User: The surface of GrpE that this nanobody covers takes in a stretch of helix and the neighbouring strands and loops. Both chains are numbered sequentially, with no antibody numbering scheme.

Target: MSSKEQNVHEEQVSKEKEGMESVMNESQEQVKSEDAQAEFDAQAELVQALARVDELEKQLQQSQKTEREAMIRAQAEIENIRRRTQQDVEKAHKFALEKFSNELLPVLDNLERALSAADHENEQMQPMIEGLELTLKSFLDAVRKFGIEVVEEKNVAFNPEVHQAMTLIDSPEHEANHVVDVMQKGYTLNGRLLRPAMVVVSK

Starting binder: DVQLQASGGGSVQAGGSLRLSCVASQNIFIFKQIGWYRQVPGSQRERVALIEKLWTFLAGSVEGRFTISRDNAKNSIYLQMNNLKPEDSAVYYCRAGRDKDYWGQGTQVTVSS

Modelled complex:
């Protein structure tokens, strides 16, 4: 305002002296010069304010985008945790059932032992033998409903995932590497091995 | 075909011991059941001892006195008879069963008072 406004002020004063220009013109020109600076300063503040508003709006939009993306990631993490938690609960139930099922295997073995000990030629023992046979069948049927399967097949290829070989023998009736006999039955639970079948294998 | 050869019978005084042997012509693991039976003339053949799979069984009258065993390398089945009594006198037969029964020729055991 100083030098430029003074030059305009002085130039207008010089013209007022030549044309007998009134003090009003000088006063009006000085007032216009001060009003122009005040208007220029107000306009500059308005431009800066509008630029600041625009920057804050962009920052708000970026913050809102970041928040939405964070919420999407959080929702995905929650879903992954829920899915993993469900899987962990299912595994815990299967593990508990596995321990219980292993404790049942001696009962099955003892029922089979009792049938092996029985004199099947003694007619007086037949009702008891039949009762044991029905009991064993009923027990196997019951545990099968819970996913327990017996490994008892003969004349099948030896499978180390479910069989444990006790010995190898020559058997002309069997192809090599086949189960000749099952010495102790194996069991699985939902495809998991509880106990391998103890088998005799052909050479 | 399967052949069973029984041996080890004889005469012994009460309180004595005998060991019966039965040699199979094939591996004894192919049989579902292997064991010893005895018969007194005029009576039915009775089971004395049995091996089935991993289990052994003895008749109540011989429990604590007799022992059944097998030797897989020799394809042999043994009956160790201790503290023999006159009631144990009989013909002893080894038996091996799978789809059908195979019997040894028998061996006489005689226990005198």
């Amino acid at each position: 305002m100083s030098s430029k406004e003074q030059n305009v002020h002085e130039e207008q004063v010089s013209k007022e002296k030549e044309g007998m220009e009134s003090v009003m013109n000088e006063s009006q020109e000085q007032v216009k010069s001060e009003d122009a600076q005040a208007e220029f300063d107000a306009q500059a503040e308005l431009v800066q304010a509008l630029a600041r508003v625009d920057e804050l709006e962009k920052q708000l939009q970026q913050s809102q985008k970041t928040e939405r993306e964070a919420m999407i990631r959080a929702q995905a993490e929650i879903e992954n945790i829920r899915r993993r938690t469900q899987q962990d609960v299912e595994k815990a139930h299967k593990f508990a059932l596995e321990k219980f099922s292993n404790e049942l295997l001696p009962v099955l073995d003892n029922l089979e032992r009792a049938l092996s000990a029985a004199d099947h030629e003694n007619e007086q023992m037949q009702p008891m033998i039949e009762g044991l046979e029905l009991t064993l069948k009923s027990f196997l049927d019951a545990v099968r409903k819970f996913g327990i399967e017996v490994v008892e097949e003969k004349n099948v290829a030896f499978n180390p995932e479910v069989h444990q070989a006790m010995t190898l023998i020559d058997s002309p009736e069997h192809e090599a590497n086949h189960v000749v006999d099952v010495m102790q039955k194996g069991y699985t639970l939902n495809g998991r091995l509880l106990r391998p079948a103890m088998v005799v294998v052909s050479k | 075909d399967v052949q069973l050869q029984a041996s080890g019978g004889g005469s012994v005084q009460a309180g004595g011991s005998l060991r019966l042997s039965c040699v199979a012509s094939q591996n004894i693991f192919i049989f579902k059941q292997i064991g010893w039976y005895r018969q007194v003339p005029g009576s039915q053949r009775e089971r004395v001892a049995l091996i089935e799979k991993l289990w052994t069984f003895l008749a109540g009258s011989v429990e604590g006195r007799f022992t059944i065993s097998r030797d897989n390398a020799k394809n042999s089945i043994y009956l160790q008879m201790n503290n023999l009594k006159p009631e144990d006198s009989a013909v002893y037969y080894c038996r091996a069963g799978r789809d059908k029964d195979y019997w040894g020729q028998g061996t006489q055991v005689t226990v005198s008072s």

Where do they meet?

Reply: The binder's CDR2 spans the site, with E52, W55 and F57 along the target's helix from E112 to A117, and K53 and L54 by the target's M183. From CDR1, N27 and F29 reach the target's I169, T167, M183 and V200, while R98 in CDR3 pairs with the target's E173. All structures and outcomes here are computed, with no experiment behind them. Each variant is compared with the template, the best design so far.

User: Say whether E52A raises binding.

Reply: It doesn't; it lowers predicted binding sharply. The binder's E52 lies against the target's S116 and hydrogen-bonds to it, which an alanine side chain cannot do. That loss may matter in this setting, but the variant has no reliable pose to confirm it.

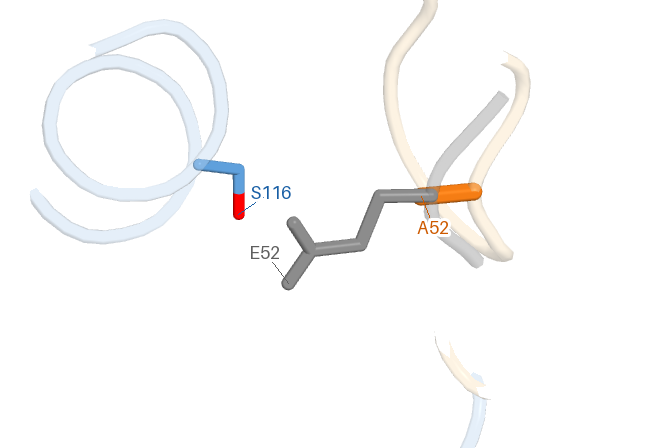
E52A beside the target's S116, with the variant laid onto the earlier pose, the old side chain gray, the new one orange and the target blue. Throughout, dashed lines are the polar contacts of just the one model drawn; the discussion ignores those that don't recur across predictions.

User: With F57E and K100R, is binding tightened or loosened?

Reply: Greatly loosened, by the look of the prediction. The binder's F57 covers the target's R113, S116 and A117, whereas K100 in CDR3 has no lasting contact. The variant cannot be placed with confidence, and the blame cannot be divided between the changes.

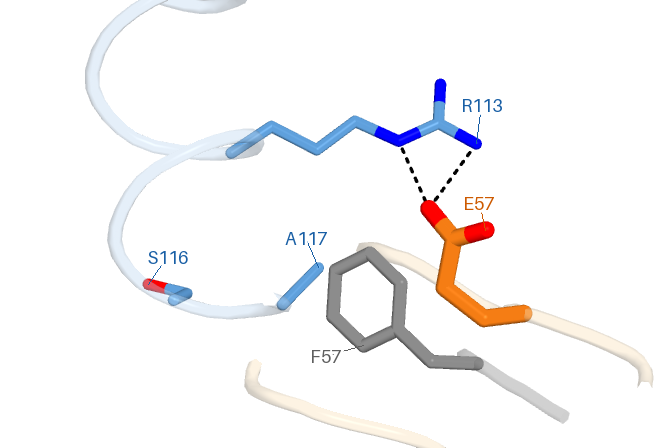
F57E with the target's R113, S116 and A117.

User: Would F57E alone make the binder better?

Reply: Probably not; it is predicted to be worse. The glutamate only grazes the target's R113, giving up the ring's cover of the helix without forming a salt bridge. The binder's W55 also loses S116, though F29 gains M166. The milder drop suggests that K100R added to the previous loss.

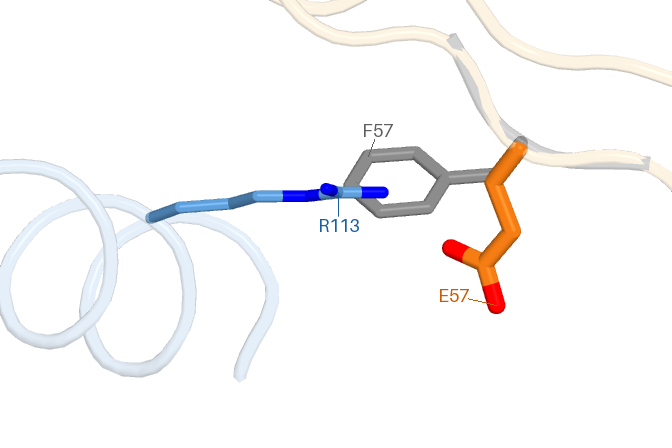
F57E near the target's R113, with the old binder laid onto the new pose.

User: Does pairing I30L with F57E disrupt association with the target?

Reply: Yes, modelled association is disrupted. In CDR1, L30 settles against the target's I169, which isoleucine only brushed, and E57 now forms a salt bridge with the target's R113. Again F29 gains M166 and W55 loses S116. In this template, the gains apparently fail to repay the lost helix contacts.

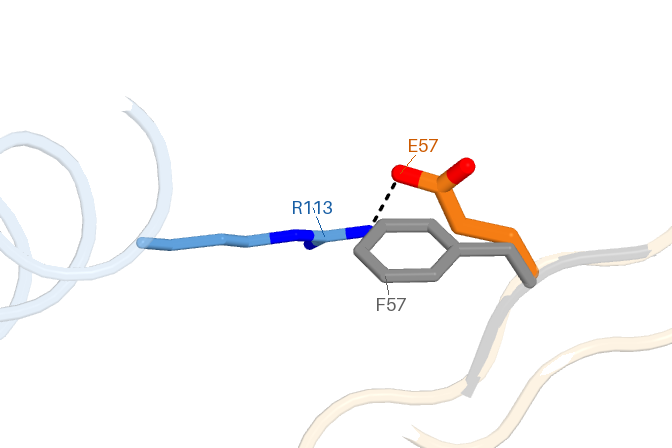
F57E and the target's R113, with the old binder laid onto the new pose.

User: After W55Y, does the binder attach better than before?

Reply: No, it is expected to attach less well. The binder's W55 lies across the target's E112, R113 and S116. Tyrosine is aromatic too, but its smaller ring may cover too little of the helix. The variant's pose is too uncertain to check this.

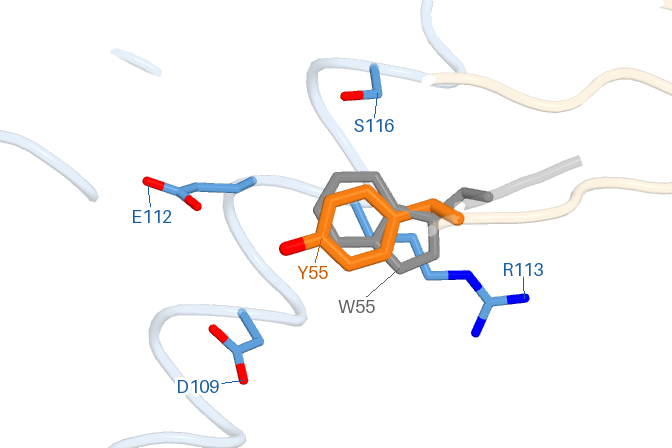
W55Y with the target's D109, E112, R113 and S116.

User: Say whether F29W with L54K raises binding.

Reply: It doesn't; computed binding falls steeply, and no dependable pose emerges. The binder's F29 sits on the target's T167, M183 and V200, and L54 on M166 and M183. Extra bulk at 29 or a charge at 54 could each upset this largely nonpolar patch.

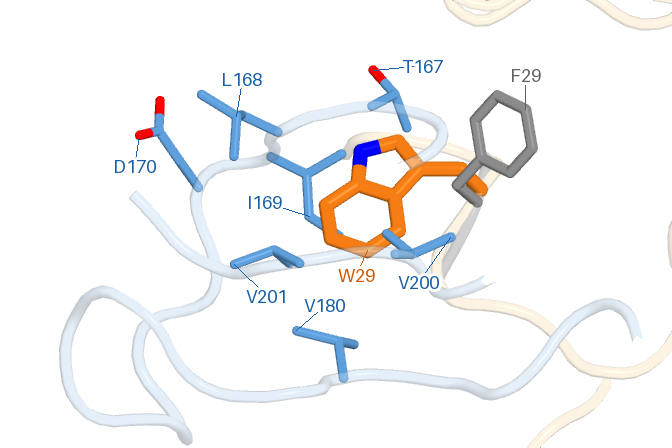
F29W laid onto the earlier pose, among target residues including T167, I169 and V200.

User: With I30N and W55S, is binding tightened or loosened?

Reply: Much loosened, according to the prediction, which leaves the pose unresolved. The binder's I30 only skims the target's I169, while W55 has broad contact with the helix. Shrinking that ring to serine is the likelier cause, though the changes are not separated.

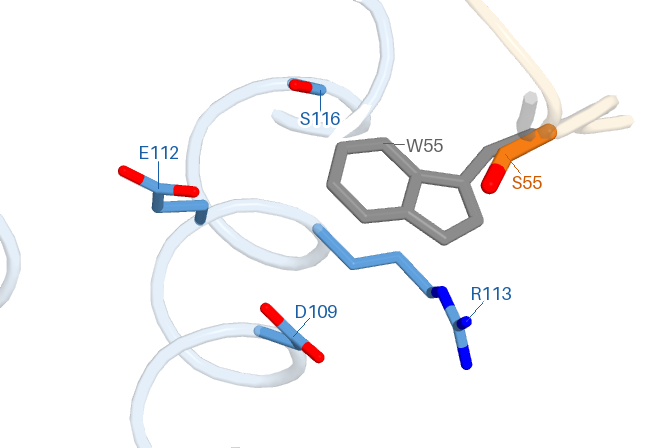
W55S with the target's D109, E112, R113 and S116.

User: Would E52A together with T56I make the binder better?

Reply: Probably, yes; predicted binding improves, and this becomes the template. A52 touches the target's S116 without the hydrogen bond, and I56, like the threonine, hardly reaches R113. The gains lie elsewhere: the binder's Q33 hydrogen-bonds to the backbone of the target's S116 and A118, and L50 meets A117, although F57 loses S116.

Since E52A alone fared badly, T56I evidently alters its effect, perhaps by helping the loop reseat. The contacts at 56 don't explain how.

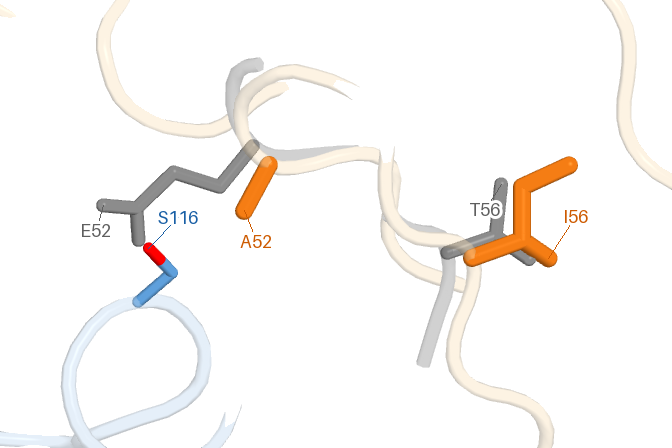
E52A and T56I with the target's S116.

User: Does D101T disrupt the binder's association with the target?

Reply: No, association is predicted to improve. The binder's D101, in CDR3, places a negative charge near the target's E121. Neutral threonine hydrogen-bonds to that glutamate, so a likely repulsion becomes an attraction. D101T joins the template.

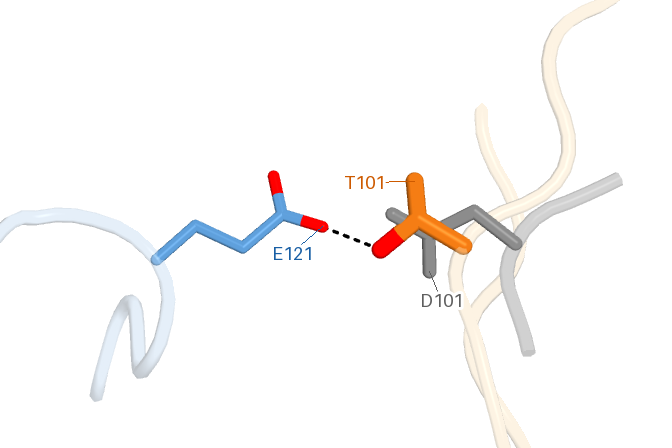
D101T beside the target's E121.

User: After L54P and F57V, does the binder attach better?

Reply: No, it is expected to attach far less well, with no trustworthy pose. The binder's L54 rests on the target's M166 and M183, and F57 on R113 and A117. Both replacements offer less surface, and proline may also distort CDR2; either could be responsible.

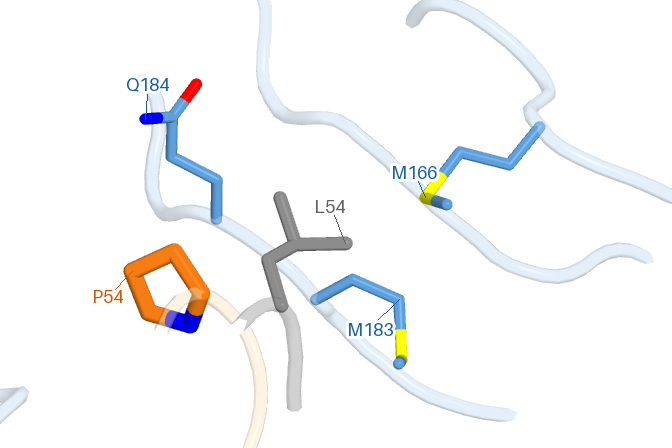
L54P laid onto the earlier pose, with the target's M166, M183 and Q184.

User: Say whether L54M with F57E raises binding.

Reply: It doesn't; predicted binding is about flat, so the template stays. M54 keeps the target's M166 and M183 and adds Q184. E57 trades the ring's contacts for a salt bridge with the target's R113, which also hydrogen-bonds to the backbone of the binder's I56. Gains and losses seem to cancel.

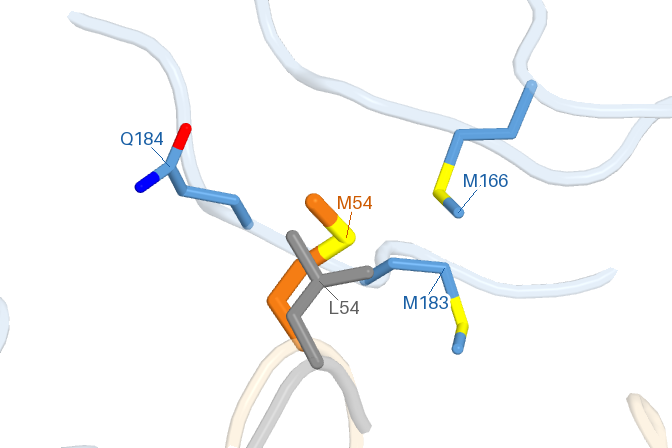
L54M with the target's M166, M183 and Q184.

User: With K53L and L54R, is binding tightened or loosened?

Reply: Loosened a great deal, as modelled. L53 still touches the target's M183, but loses the lysine's salt bridge to D181 and hydrogen bond to the V182 backbone. R54 leaves the methionine side chains to pair with the target's D109, hydrogen-bond to the M183 backbone and touch Q184. The binder's F29 also loses M183, and although K53's positive charge near the target's K154 is gone, the binder's K32 now sits close to it. The new polar contacts appear to be poor compensation.

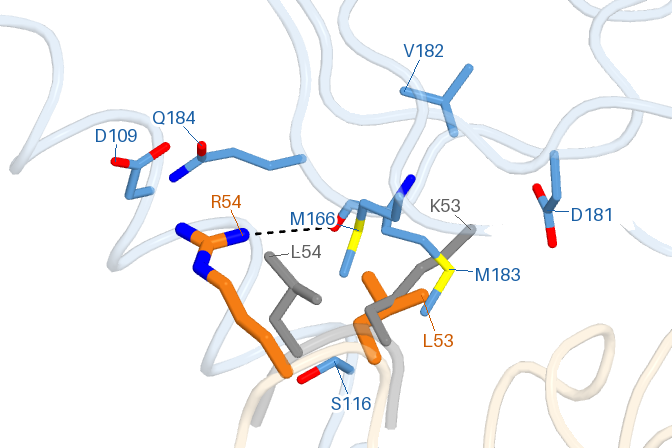
K53L and L54R among target residues including D109, M166, D181, V182, M183 and Q184.

User: Would L54I with F57E make the binder better?

Reply: Probably, yes; the prediction improves, and both changes enter the template. I54 holds the target's M166 and M183 and adds Q184. E57 forms the salt bridge with R113 while keeping contact with A117, and the binder's I56 backbone bonds to R113. The binder's K53 loses its bridge to the target's D181, but also escapes the like charge of K154.

Only position 54 distinguishes this from the L54M and F57E variant, so isoleucine is favored over methionine here. They touch the same residues, but the stiffer, branched side chain may seat the loop better.

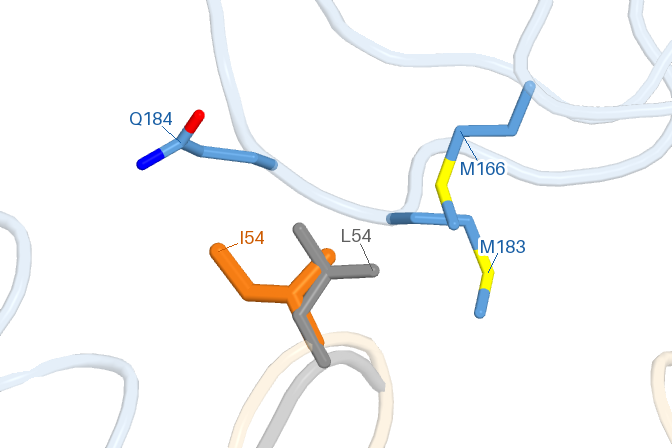
L54I with the target's M166, M183 and Q184.

User: Does W55Y, made in this template, disrupt association?

Reply: Yes, computed association is weakened. The binder's W55 now spans the target's D109, E112, R113 and S116, while tyrosine keeps only E112 and R113. Losing both ends of that patch supports the idea that the helix needs the larger ring.

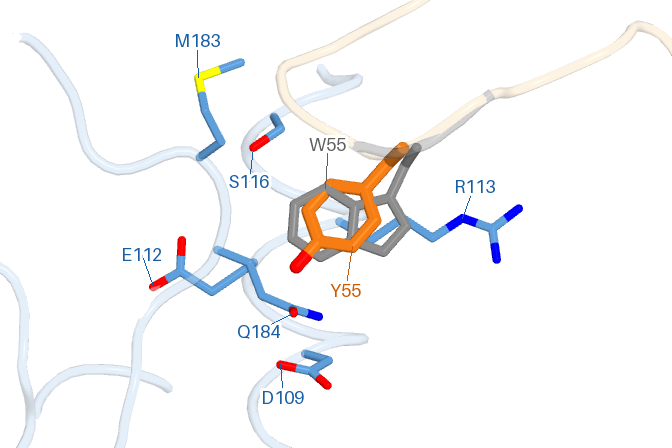
W55Y with target residues including D109, E112, R113 and S116.

User: After I30W and K53L, does the binder attach better?

Reply: No, it is predicted to attach much less well. W30 loses even the light touch on the target's I169, and L53 holds neither the V182 backbone nor M183. The binder shifts, and its framework N72 loses a hydrogen bond to the target's T167. Either change might drive the shift, though leucine's side chain cannot replace the lysine's hydrogen bond.

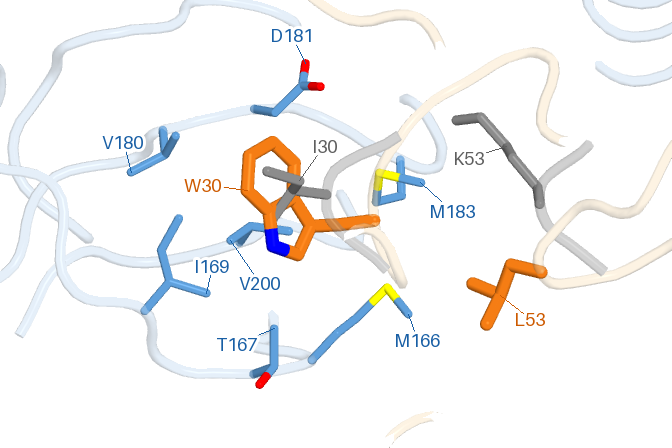
K53L and I30W near target residues including T167, I169, D181 and M183, with the old binder laid onto the new pose.

User: Which design is best overall?

Reply: The one carrying E52A, L54I, T56I, F57E and D101T. Its predicted binding is far better than the starting binder's, and its modelled interface is confident.

Final binder: DVQLQASGGGSVQAGGSLRLSCVASQNIFIFKQIGWYRQVPGSQRERVALIAKIWIELAGSVEGRFTISRDNAKNSIYLQMNNLKPEDSAVYYCRAGRDKTYWGQGTQVTVSS

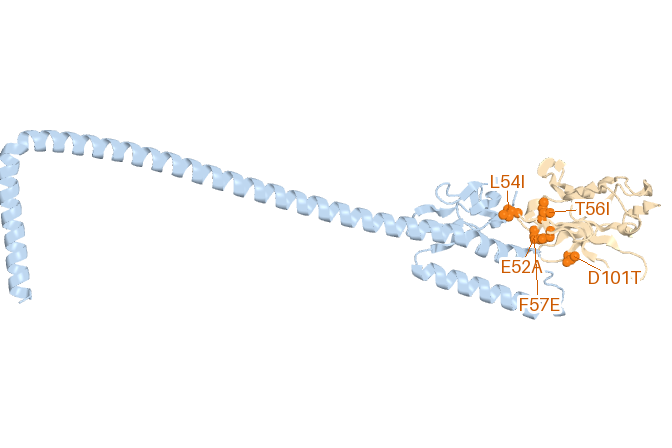
The whole final complex, with the target pale blue, the binder pale orange and the side chains that differ from the start as orange spheres.

User: What does this target want from a binder?

Reply: On the target's helix, the predictions favor tryptophan at binder position 55, and alanine at 52 when paired with isoleucine at 56. Glutamate at 57 pairs with the target's R113, but features in a gain only alongside I54 in the later template. The binder's Q33 and R47 hold the target's backbone from S116 to A118.

Around the target's M166 and M183, they favor nonpolar side chains, with isoleucine at 54 and phenylalanine retained at 29, plus lysine at 53 to bond to the V182 backbone. In CDR3, R98 pairs with the target's E173, and a neutral hydrogen-bond donor at 101 suits E121.

The predictions argue against a smaller side chain at 55, an acid at 101, and E52A or F57E alone in the starting binder. Leucine at 53 and proline or a positive charge at 54 also look risky, though each appears only alongside another change.